# Learning what RraB favors in a three-helix minibinder

The target is the ribonuclease E inhibitor RraB from Weeksellaceae, possibly only one domain of it.

Target sequence: MSVHTKEDKNWNAYLDLYPNEIDFQSISNRSVLENLERNGDNLSIAREVFHWIYFKNEIERKKYSDKVRKENFEVVEETYDQNIELPFGLKIKRLDHVDYNHIDEYTLYLWQLAKNHNADYDGWETSVEKD

Starting binder sequence: SRRRRRRDEEDGLAGFQPGENYEERKAEKRQLFAKMKQEHEALVEEYLRSQESGDGSMTEEEFLRKLEEQNASFYKEIIEFVKKFN

Predicted complex (target, then binder):
């Protein structure tokens, strides 16, 4: 019997029983939060959260930027690096809470939006906030 | 002199950063996902072969337990990957 593709109906019934990219993003968020807490962070404090997204061209970067501005993100930086597969970079920021309930919602939004624009949501960074 | 710089704190908790490691980090992520996909598909294929042969060598209950164990292993691999680049 030949190997069946991912469109095989029996195959599809079992496909979502292992980690996907959404799970990966959630795990990545948890890792950052654990590091923040280990360093004494008070997760209830809102802070600037920075995100990086990479695009294949300026057109998709602009479309992405226009959409996230409507969600009150600010464009911090635009870059170009011809040595990487997706050479057009975008750094955005917004004042956000990073606790376990908030971080997933907006990072998954940014991740999904990147997928819709054939882009790569690389992740986020923030400062440690105490007291 | 100055207290702890905010830049150092951000670098310590940044998650993924752009730069020279981007292509390497993404290649390793692709390899991790390809490995997980391959192992997952192999287990599913083993179960389907068992059902076609009719010998009862793997019940659906045993198959789902093996999937759960494998899934737990995959989550551990993802956690280790994330910590490596955190």
């Amino acid at each position: 019997m030949s190997v069946h593709t991912k469109e095989d109906k029996n195959w599809n019934a079992y496909l979502d029983l292992y980690p996907n990219e959404i799970d990966f993003q959630s795990i990545s968020n948890r890792s950052v939060l654990e590091n923040l807490e280990r360093n004494g962070d008070n997760l209830s404090i809102a802070r600037e959260v920075f995100h990086w997204i990479y695009f294949k061209n300026e057109i998709e970067r602009k479309k992405y930027s226009d959409k996230v501005r409507k969600e009150n993100f600010e464009v911090v930086e635009e870059t170009y690096d011809q040595n990487i597969e997706l050479p057009f970079g975008l750094k955005i920021k917004r004042l956000d809470h990073v606790d376990y309930n908030h971080i997933d919602e907006y990072t998954l939004y940014l991740w999904q939006l990147a997928k819709n624009h054939n882009a790569d949501y690389d992740g986020w960074e923030t400062s440690v906030e105490k007291d | 002199s100055r207290r702890r710089r905010r830049r150092d704190e951000e670098d310590g908790l940044a998650g993924f950063q752009p730069g020279e490691n981007y292509e390497e980090r993404k290649a390793e992520k692709r390899q991790l996902f390809a490995k997980m996909k391959q192992e997952h598909e192999a287990l599913v294929e083993e179960y389907l072969r068992s059902q076609e042969s009719g010998d009862g060598s793997m019940t659906e209950e045993e198959f789902l337990r093996k999937l759960e164990e494998q899934n737990a292993s995959f989550y551990k691999e993802i956690i280790e990957f994330v910590k490596k680049f955190n």

Every structure here is modelled, and every effect on binding is a computational judgment drawn from how a structure prediction rates the interface; nothing is measured.

## 1. Phe33→Val with Ile78→Leu

Phe33→Val and Ile78→Leu together yield a binder that, compared to the incumbent, is predicted to grip the target far less firmly. In the incumbent, Phe33 on the binder's second helix rests against target residues Asn20, Glu21 and Phe24, while Ile78 on the third helix covers Pro19, Phe24 and Ile27. With both replaced, neither new side chain can be placed reliably, so there are no new contacts to read. Losing the large aromatic ring of Phe33 may well contribute, but the pair cannot be separated. The starting design remains the incumbent.

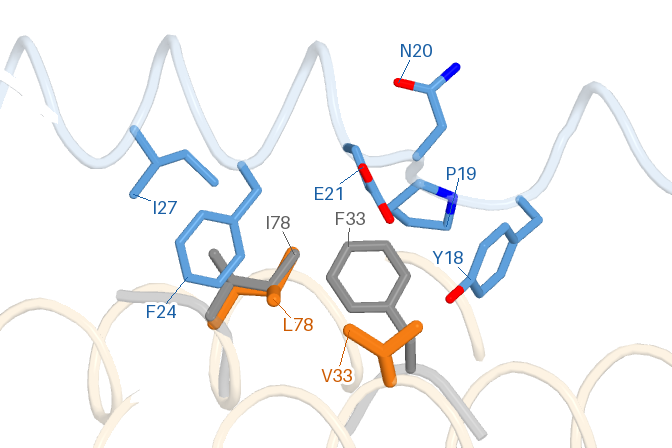
Close-up of Phe33→Val and Ile78→Leu near target residues Tyr18, Pro19, Asn20, Glu21, Phe24 and Ile27, with the old side chains gray, the new ones orange and the target's residues blue. The close-ups each come from a single predicted structure, whose polar contacts are dashed; the text counts only contacts that most of the models share.

## 2. Ala14→Val with Gln17→Gly

The complex formed by the target and the binder bearing Ala14→Val and Gln17→Gly is likely tighter than with the incumbent. Ala14, on the binder's first strand, only grazes the target's Trp124 and Glu125. Val14 sits against Asn35 and Leu36, and its backbone hydrogen-bonds with that of Thr126. In the neighboring loop, Gln17 makes only slight contact with Glu125, and Gly17 makes equally slight contact with Asp122. Binder Phe16 also gains a backbone-to-backbone hydrogen bond with Trp124. A plausible reason is that valine offers more greasy surface to Leu36 than alanine does, though glycine's share is unknown. Both replacements are carried forward.

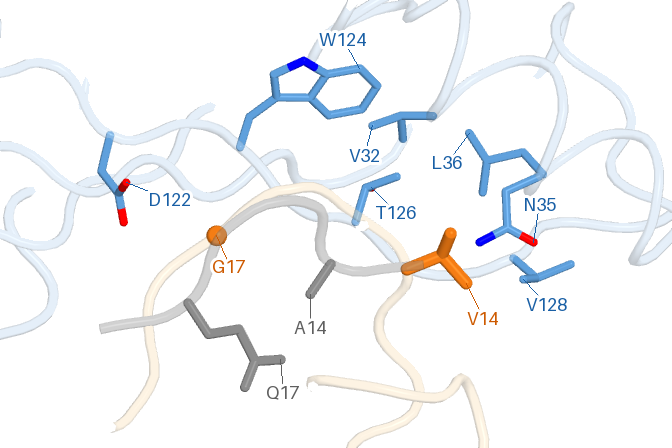
Close-up of Ala14→Val and Gln17→Gly near target residues Val32, Asn35, Leu36, Asp122, Trp124, Thr126 and Val128.

## 3. Phe74→Leu

Consider Phe74→Leu, which is predicted to worsen binding. Phe74 lies on the binder's third helix, where its ring contacts the target's Tyr18 and Pro19. Leu74 keeps Pro19 but loses Tyr18. Elsewhere, binder Met36 picks up Pro19, while binder Leu48 loses Trp11. The likely cost is the aromatic ring, which suits a tyrosine and a proline better than leucine's smaller side chain. Phe74 stays.

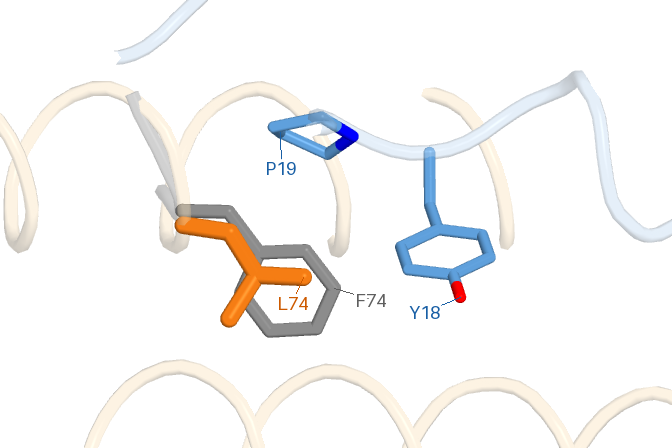
Close-up of Phe74→Leu near target residues Tyr18 and Pro19.

## 4. His40→Val with Phe81→Ile

Against the target, the variant with His40→Val and Phe81→Ile is predicted to perform about on par with the incumbent. His40, on the second helix, hydrogen-bonds through its side chain to the backbone of the target's Tyr14 and Leu15, and also touches Leu15, Leu17 and Tyr18. Val40 gives up those hydrogen bonds and Leu17, keeping Leu15 and Tyr18. On the third helix, Ile81 holds on to Phe24 just as Phe81 does. Since valine and isoleucine are both greasy, the surviving nonpolar contacts may offset the lost hydrogen bonds. The incumbent is unchanged.

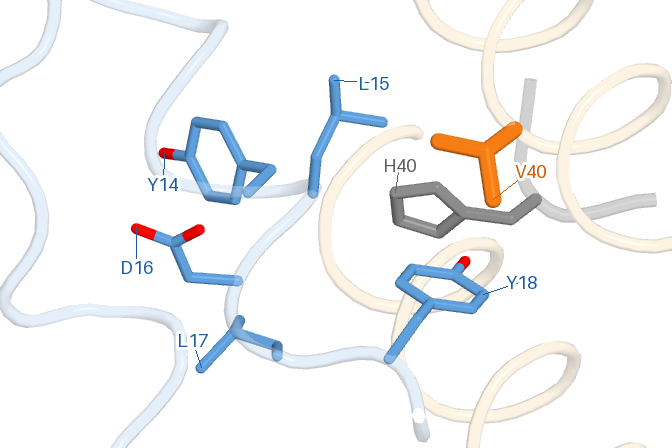
Close-up of His40→Val near target residues Tyr14, Leu15, Asp16, Leu17 and Tyr18.

## 5. Val82→Ile

Let's talk about Val82→Ile. By prediction, it leaves binding to the target essentially unchanged. Val82, near the end of the third helix, touches the target's Phe24 and Ser28. Ile82 keeps both and adds Ile27. The replacement is conservative, one greasy branched side chain for a slightly larger one, and the extra contact apparently brings no clear gain. Val82 stays.

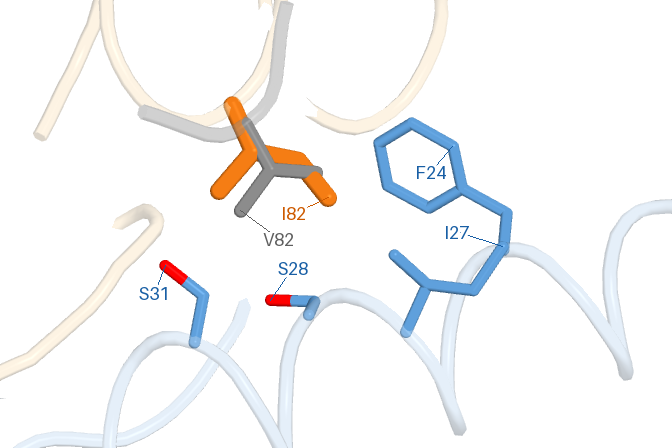
Close-up of Val82→Ile near target residues Phe24, Ile27, Ser28 and Ser31.

## 6. Phe16→Asp

Swapped into the incumbent, the Phe16→Asp change is predicted to impair binding to the target. Phe16, on the first strand, covers the target's Phe24 and pairs its backbone with that of Trp124. Asp16 keeps the backbone pairing and adds side-chain hydrogen bonds to Gln25, Ser28 and the backbone of Trp124, but it loses Phe24. On paper this is a rich set of polar contacts. The likely explanation is that a small, charged side chain cannot replace the greasy surface of a large aromatic one. Phe16 stays.

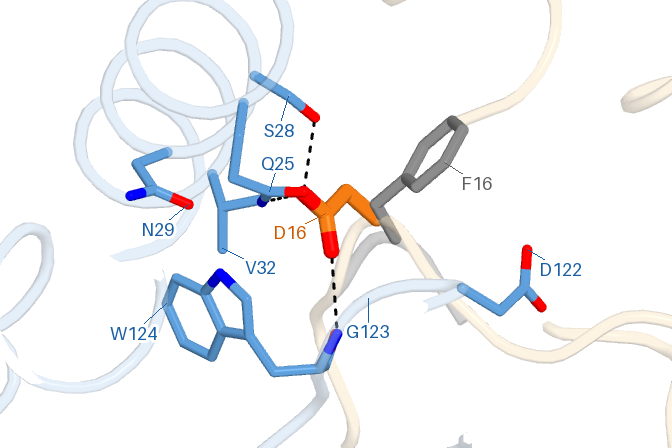
Close-up of Phe16→Asp near target residues Gln25, Ser28, Asn29, Val32, Asp122, Gly123 and Trp124.

## 7. Glu60→Leu with Phe81→Tyr

Glu60→Leu and Phe81→Tyr yield a binder that, compared to the incumbent, is predicted to grip the target about as firmly. Glu60, on the third helix, hydrogen-bonds to the target's Tyr14; Leu60 finds no lasting partner. Tyr81 stays against Phe24, as Phe81 does, which fits one aromatic ring standing in for another. Binder Phe16 gains Val32 and Gly123, while binder Tyr22 loses Asp120. The Glu60 hydrogen bond seems dispensable here, unless the other shifts make up for it. Neither replacement is kept.

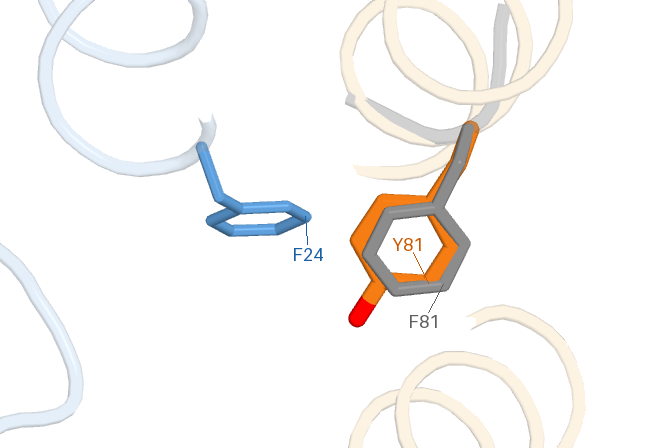
Close-up of Phe81→Tyr near target residue Phe24.

## 8. Phe33→His with His40→Arg

The complex formed by the target and the binder bearing Phe33→His and His40→Arg is likely looser than with the incumbent. Phe33 covers Asn20, Glu21 and Phe24 on the target, whereas His33 makes only a glancing contact with Pro19. Arg40 keeps Leu15 but loses Leu17, Tyr18 and the hydrogen bonds to the backbone of Tyr14 and Leu15. Histidine is smaller and more polar than phenylalanine, a poor match for Phe24, but the two replacements come together and the blame cannot be divided. Both are dropped.

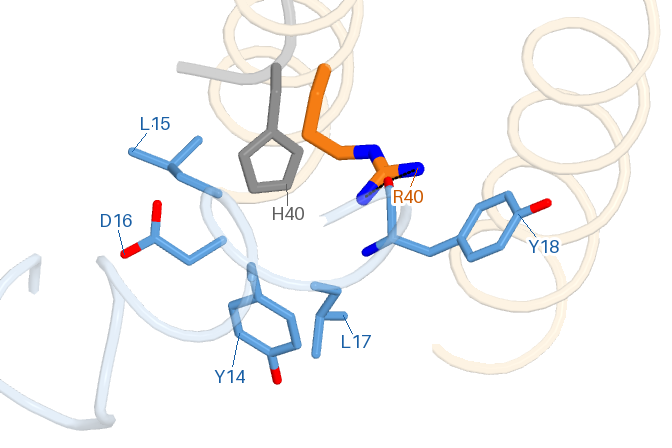
Close-up of His40→Arg near target residues Tyr14, Leu15, Asp16, Leu17 and Tyr18.

## 9. Leu13→Arg with Pro18→Gly

Consider Leu13→Arg with Pro18→Gly, a pair predicted to improve binding. Leu13, on the first strand, leans on the target's Glu125, Thr126 and Ser127. Arg13 stays against Glu125 and forms a salt bridge with it, although it also sits near Lys91, which has the same charge. In the loop, Pro18 touches Trp52 and Glu125; Gly18 gives these up, and its backbone hydrogen-bonds to Asp122. Opposite charges meeting at Glu125 are a reasonable explanation, but the glycine may matter too. Both replacements join the incumbent.

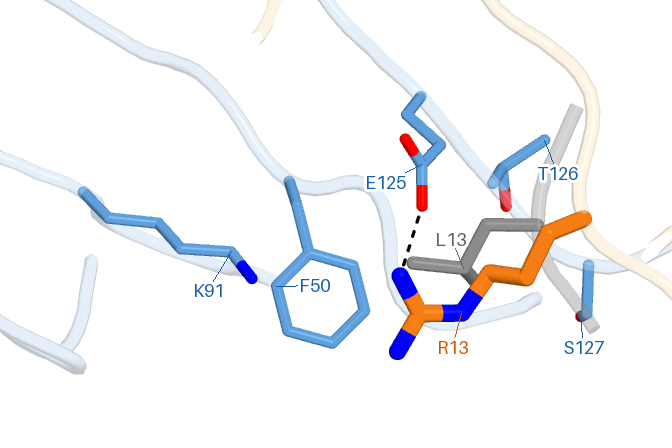
Close-up of Leu13→Arg near target residues Phe50, Lys91, Glu125, Thr126 and Ser127.

## 10. Glu9→Leu with Gly12→Asn

Against the target, the variant with Glu9→Leu and Gly12→Asn is predicted to perform about on par with the incumbent. Position 9, on the first helix, has no lasting contact with the target before or after. Gly12, in the loop that follows, pairs its backbone with that of the target's Val128. Asn12 preserves this pairing and also rests against Val128. A polar asparagine probably gains little from a greasy valine. The incumbent stands.

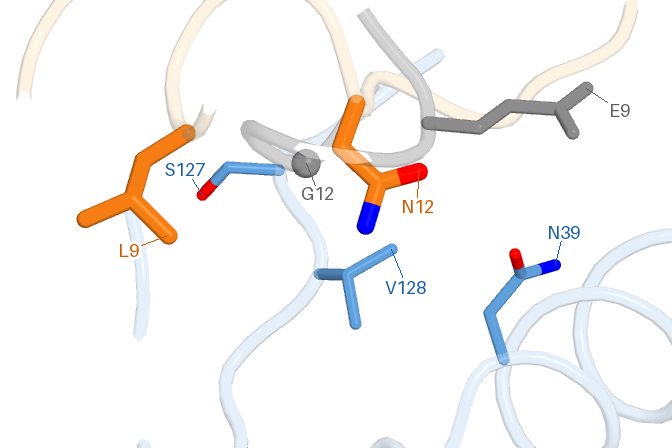
Close-up of Gly12→Asn and Glu9→Leu near target residues Asn39, Ser127 and Val128.

## 11. Phe33→Ser with Leu48→Phe

Let's talk about Phe33→Ser and Leu48→Phe. Together they are predicted to hurt binding to the target. Leu48, on the second helix, touches Trp11; Phe48 keeps that contact and adds the target's Lys6 and Tyr14. Ser33, by contrast, retains only a faint touch on Phe24, with Asn20 and Glu21 gone. Binder Leu32 and Met36 move onto Phe24, but binder Phe16 and Val82 leave it. Serine is too small and polar to replace phenylalanine's greasy surface, which may outweigh the gains at position 48. Neither replacement is retained.

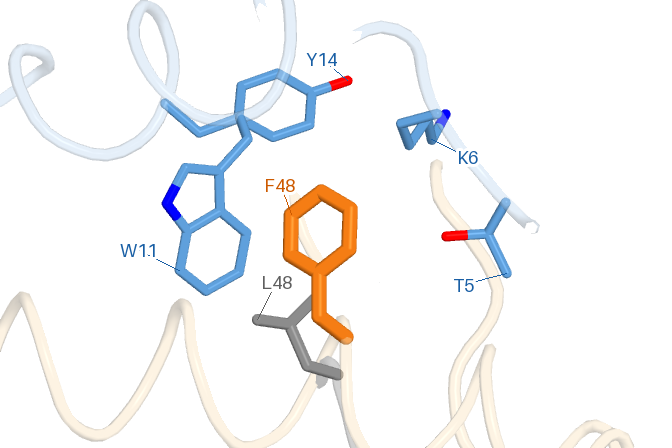
Close-up of Leu48→Phe near target residues Thr5, Lys6, Trp11 and Tyr14.

## 12. Phe16→Tyr with Glu60→Asp

Swapped into the incumbent, the Phe16→Tyr and Glu60→Asp changes are predicted to leave binding to the target much as it was. Tyr16 keeps the backbone pairing with Trp124, hydrogen-bonds to Ser28 and touches Gly123, but loses Phe24. Asp60 trades the hydrogen bond to Tyr14 for a salt bridge with the target's Lys6 and contact with Trp11. Unlike aspartate at position 16, tyrosine keeps an aromatic ring, which may be why this strand position tolerates it. Phe16 and Glu60 stay.

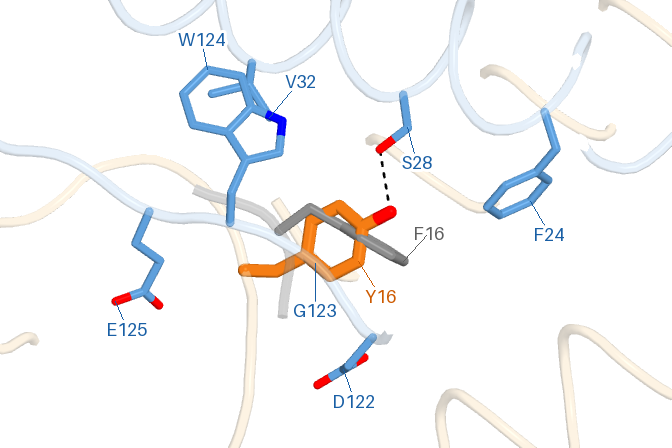
Close-up of Phe16→Tyr near target residues Phe24, Ser28, Val32, Asp122, Gly123, Trp124 and Glu125.

## 13. Asn86→Met

Asn86→Met yields a binder that, compared to the incumbent, is predicted to grip the target more firmly. Asn86 is the binder's last residue, and its side chain hydrogen-bonds to the target's Ser31 and Asn35. Met86 gives up both hydrogen bonds and instead lies against Ser31, Val32 and Asn35. The likely advantage is a longer, greasier side chain that covers Val32. As the only replacement made, it takes the credit, and it is carried forward.

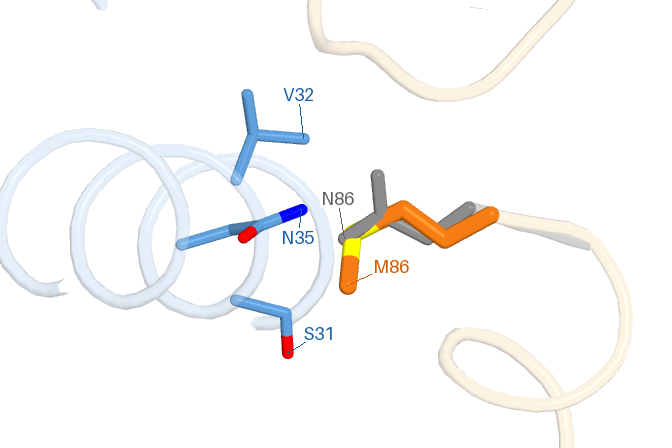
Close-up of Asn86→Met near target residues Ser31, Val32 and Asn35.

## 14. Leu48→Arg

The complex formed by the target and the binder bearing Leu48→Arg is likely little different from the one with the incumbent. Leu48 touches the target's Trp11, and so does Arg48. Binder Tyr47 and Gln51 also come to rest against Trp11. Arginine's long side chain can probably cover a tryptophan much as leucine does, despite its charge. Leu48 stays.

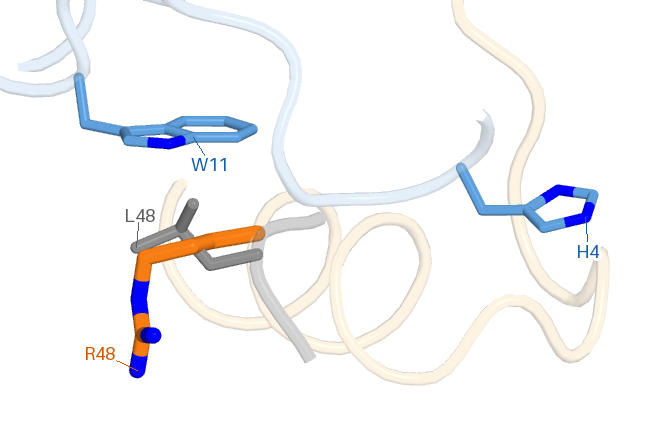
Close-up of Leu48→Arg near target residues His4 and Trp11.

## 15. Phe33→Lys with Asn71→Asp

Consider Phe33→Lys with Asn71→Asp, a pair predicted to worsen binding by a large margin. Lys33 forms a salt bridge with the target's Glu21 and touches Pro19 and Phe24, but loses Asn20. On the third helix, Asn71 hydrogen-bonds through its side chain to the backbone of Leu17; Asp71 hydrogen-bonds to Tyr18 instead. The new contacts look respectable and do not explain so large a drop. Losing the aromatic ring at position 33 is one candidate, though Asp71 may share the blame. Both are rejected.

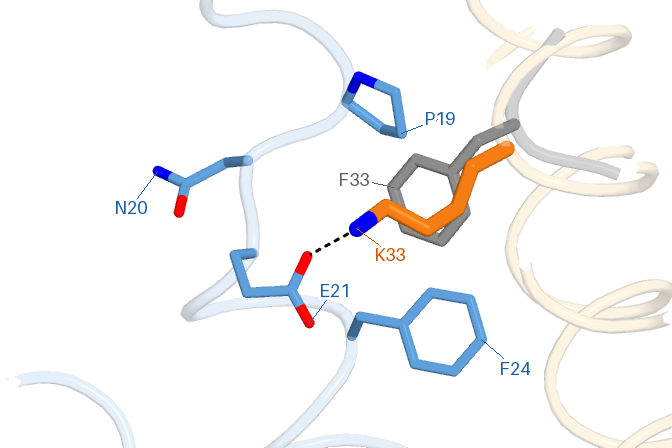
Close-up of Phe33→Lys near target residues Pro19, Asn20, Glu21 and Phe24.

## 16. Gly19→Pro with Lys26→Arg

Against the target, the variant with Gly19→Pro and Lys26→Arg is predicted to perform about on par with the incumbent. Gly19, in the loop before the second helix, brushes Trp52 and Tyr54, while Pro19 of the binder settles against Trp52. Lys26 lies loosely near Glu85, Leu86 and Asp120; Arg26 forms salt bridges with Glu85 and Asp120 and covers Leu86. Binder Arg13 loses Thr126. The positive charge is already there with lysine, which may be why arginine adds little. The incumbent is unchanged.

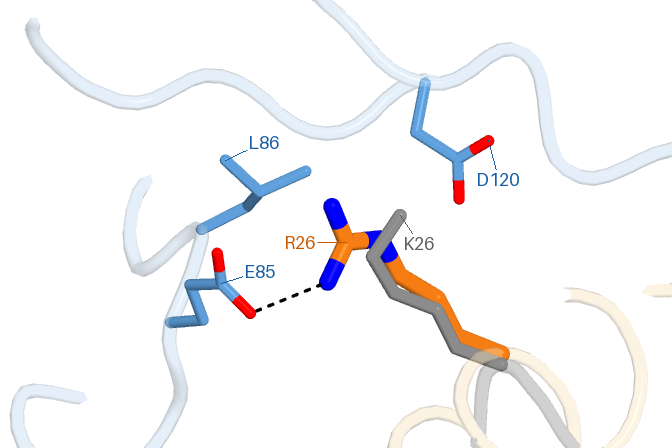
Close-up of Lys26→Arg near target residues Glu85, Leu86 and Asp120.

## The best design

The best design carries Leu13→Arg, Ala14→Val, Gln17→Gly, Pro18→Gly and Asn86→Met, and is predicted to bind far better than the starting design.

Final binder sequence: SRRRRRRDEEDGRVGFGGGENYEERKAEKRQLFAKMKQEHEALVEEYLRSQESGDGSMTEEEFLRKLEEQNASFYKEIIEFVKKFM

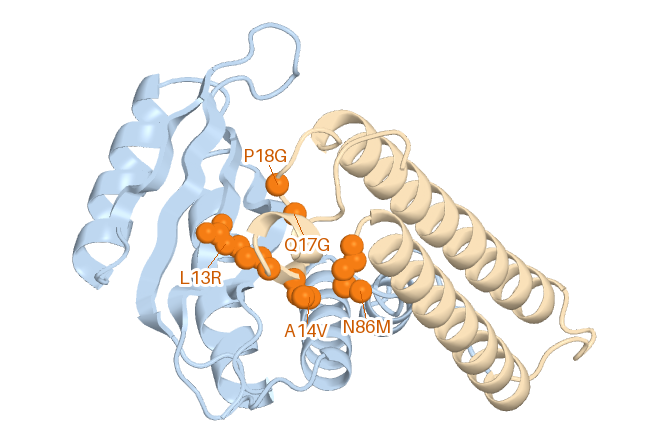
The whole final complex, with the target pale blue, the binder pale orange and the side chains that differ from the start shown as orange spheres.

## What this target wants from a binder

The predictions favor a greasy, largely aromatic core facing the target's Pro19, Phe24 and Ile27. Position 33 is the most sensitive: valine, histidine, serine and lysine all coincide with weaker predicted binding. Each came with a second replacement, so the case for phenylalanine is strong but not isolated. Position 74 also favors phenylalanine over leucine. Position 16 favors an aromatic residue: aspartate does worse despite new hydrogen bonds, while tyrosine, tried alongside another change, holds level.

Along the binder's first strand, the predictions favor valine at 14 and arginine at 13, the latter facing Glu125, with glycines at 17 and 18. These came in pairs, so individual credit stays open. At the chain's end, methionine at 86 is favored over asparagine on its own merits.

The target's acidic patch, Glu85, Asp120 and Asp122, meets binder Arg25, Arg30 and Tyr22. None of these three was varied, so keeping them is sensible chemistry rather than a tested lesson. Positions 48, 81 and 82 accept several side chains that preserve contact with Trp11 or Phe24, and position 60 appears forgiving. Position 40 seems to tolerate valine, while arginine there appears only in a weaker pair.

Above all, the predictions advise against giving up the large aromatic side chains at 16 and 33 for small or charged ones, even when the replacement gains a hydrogen bond or salt bridge.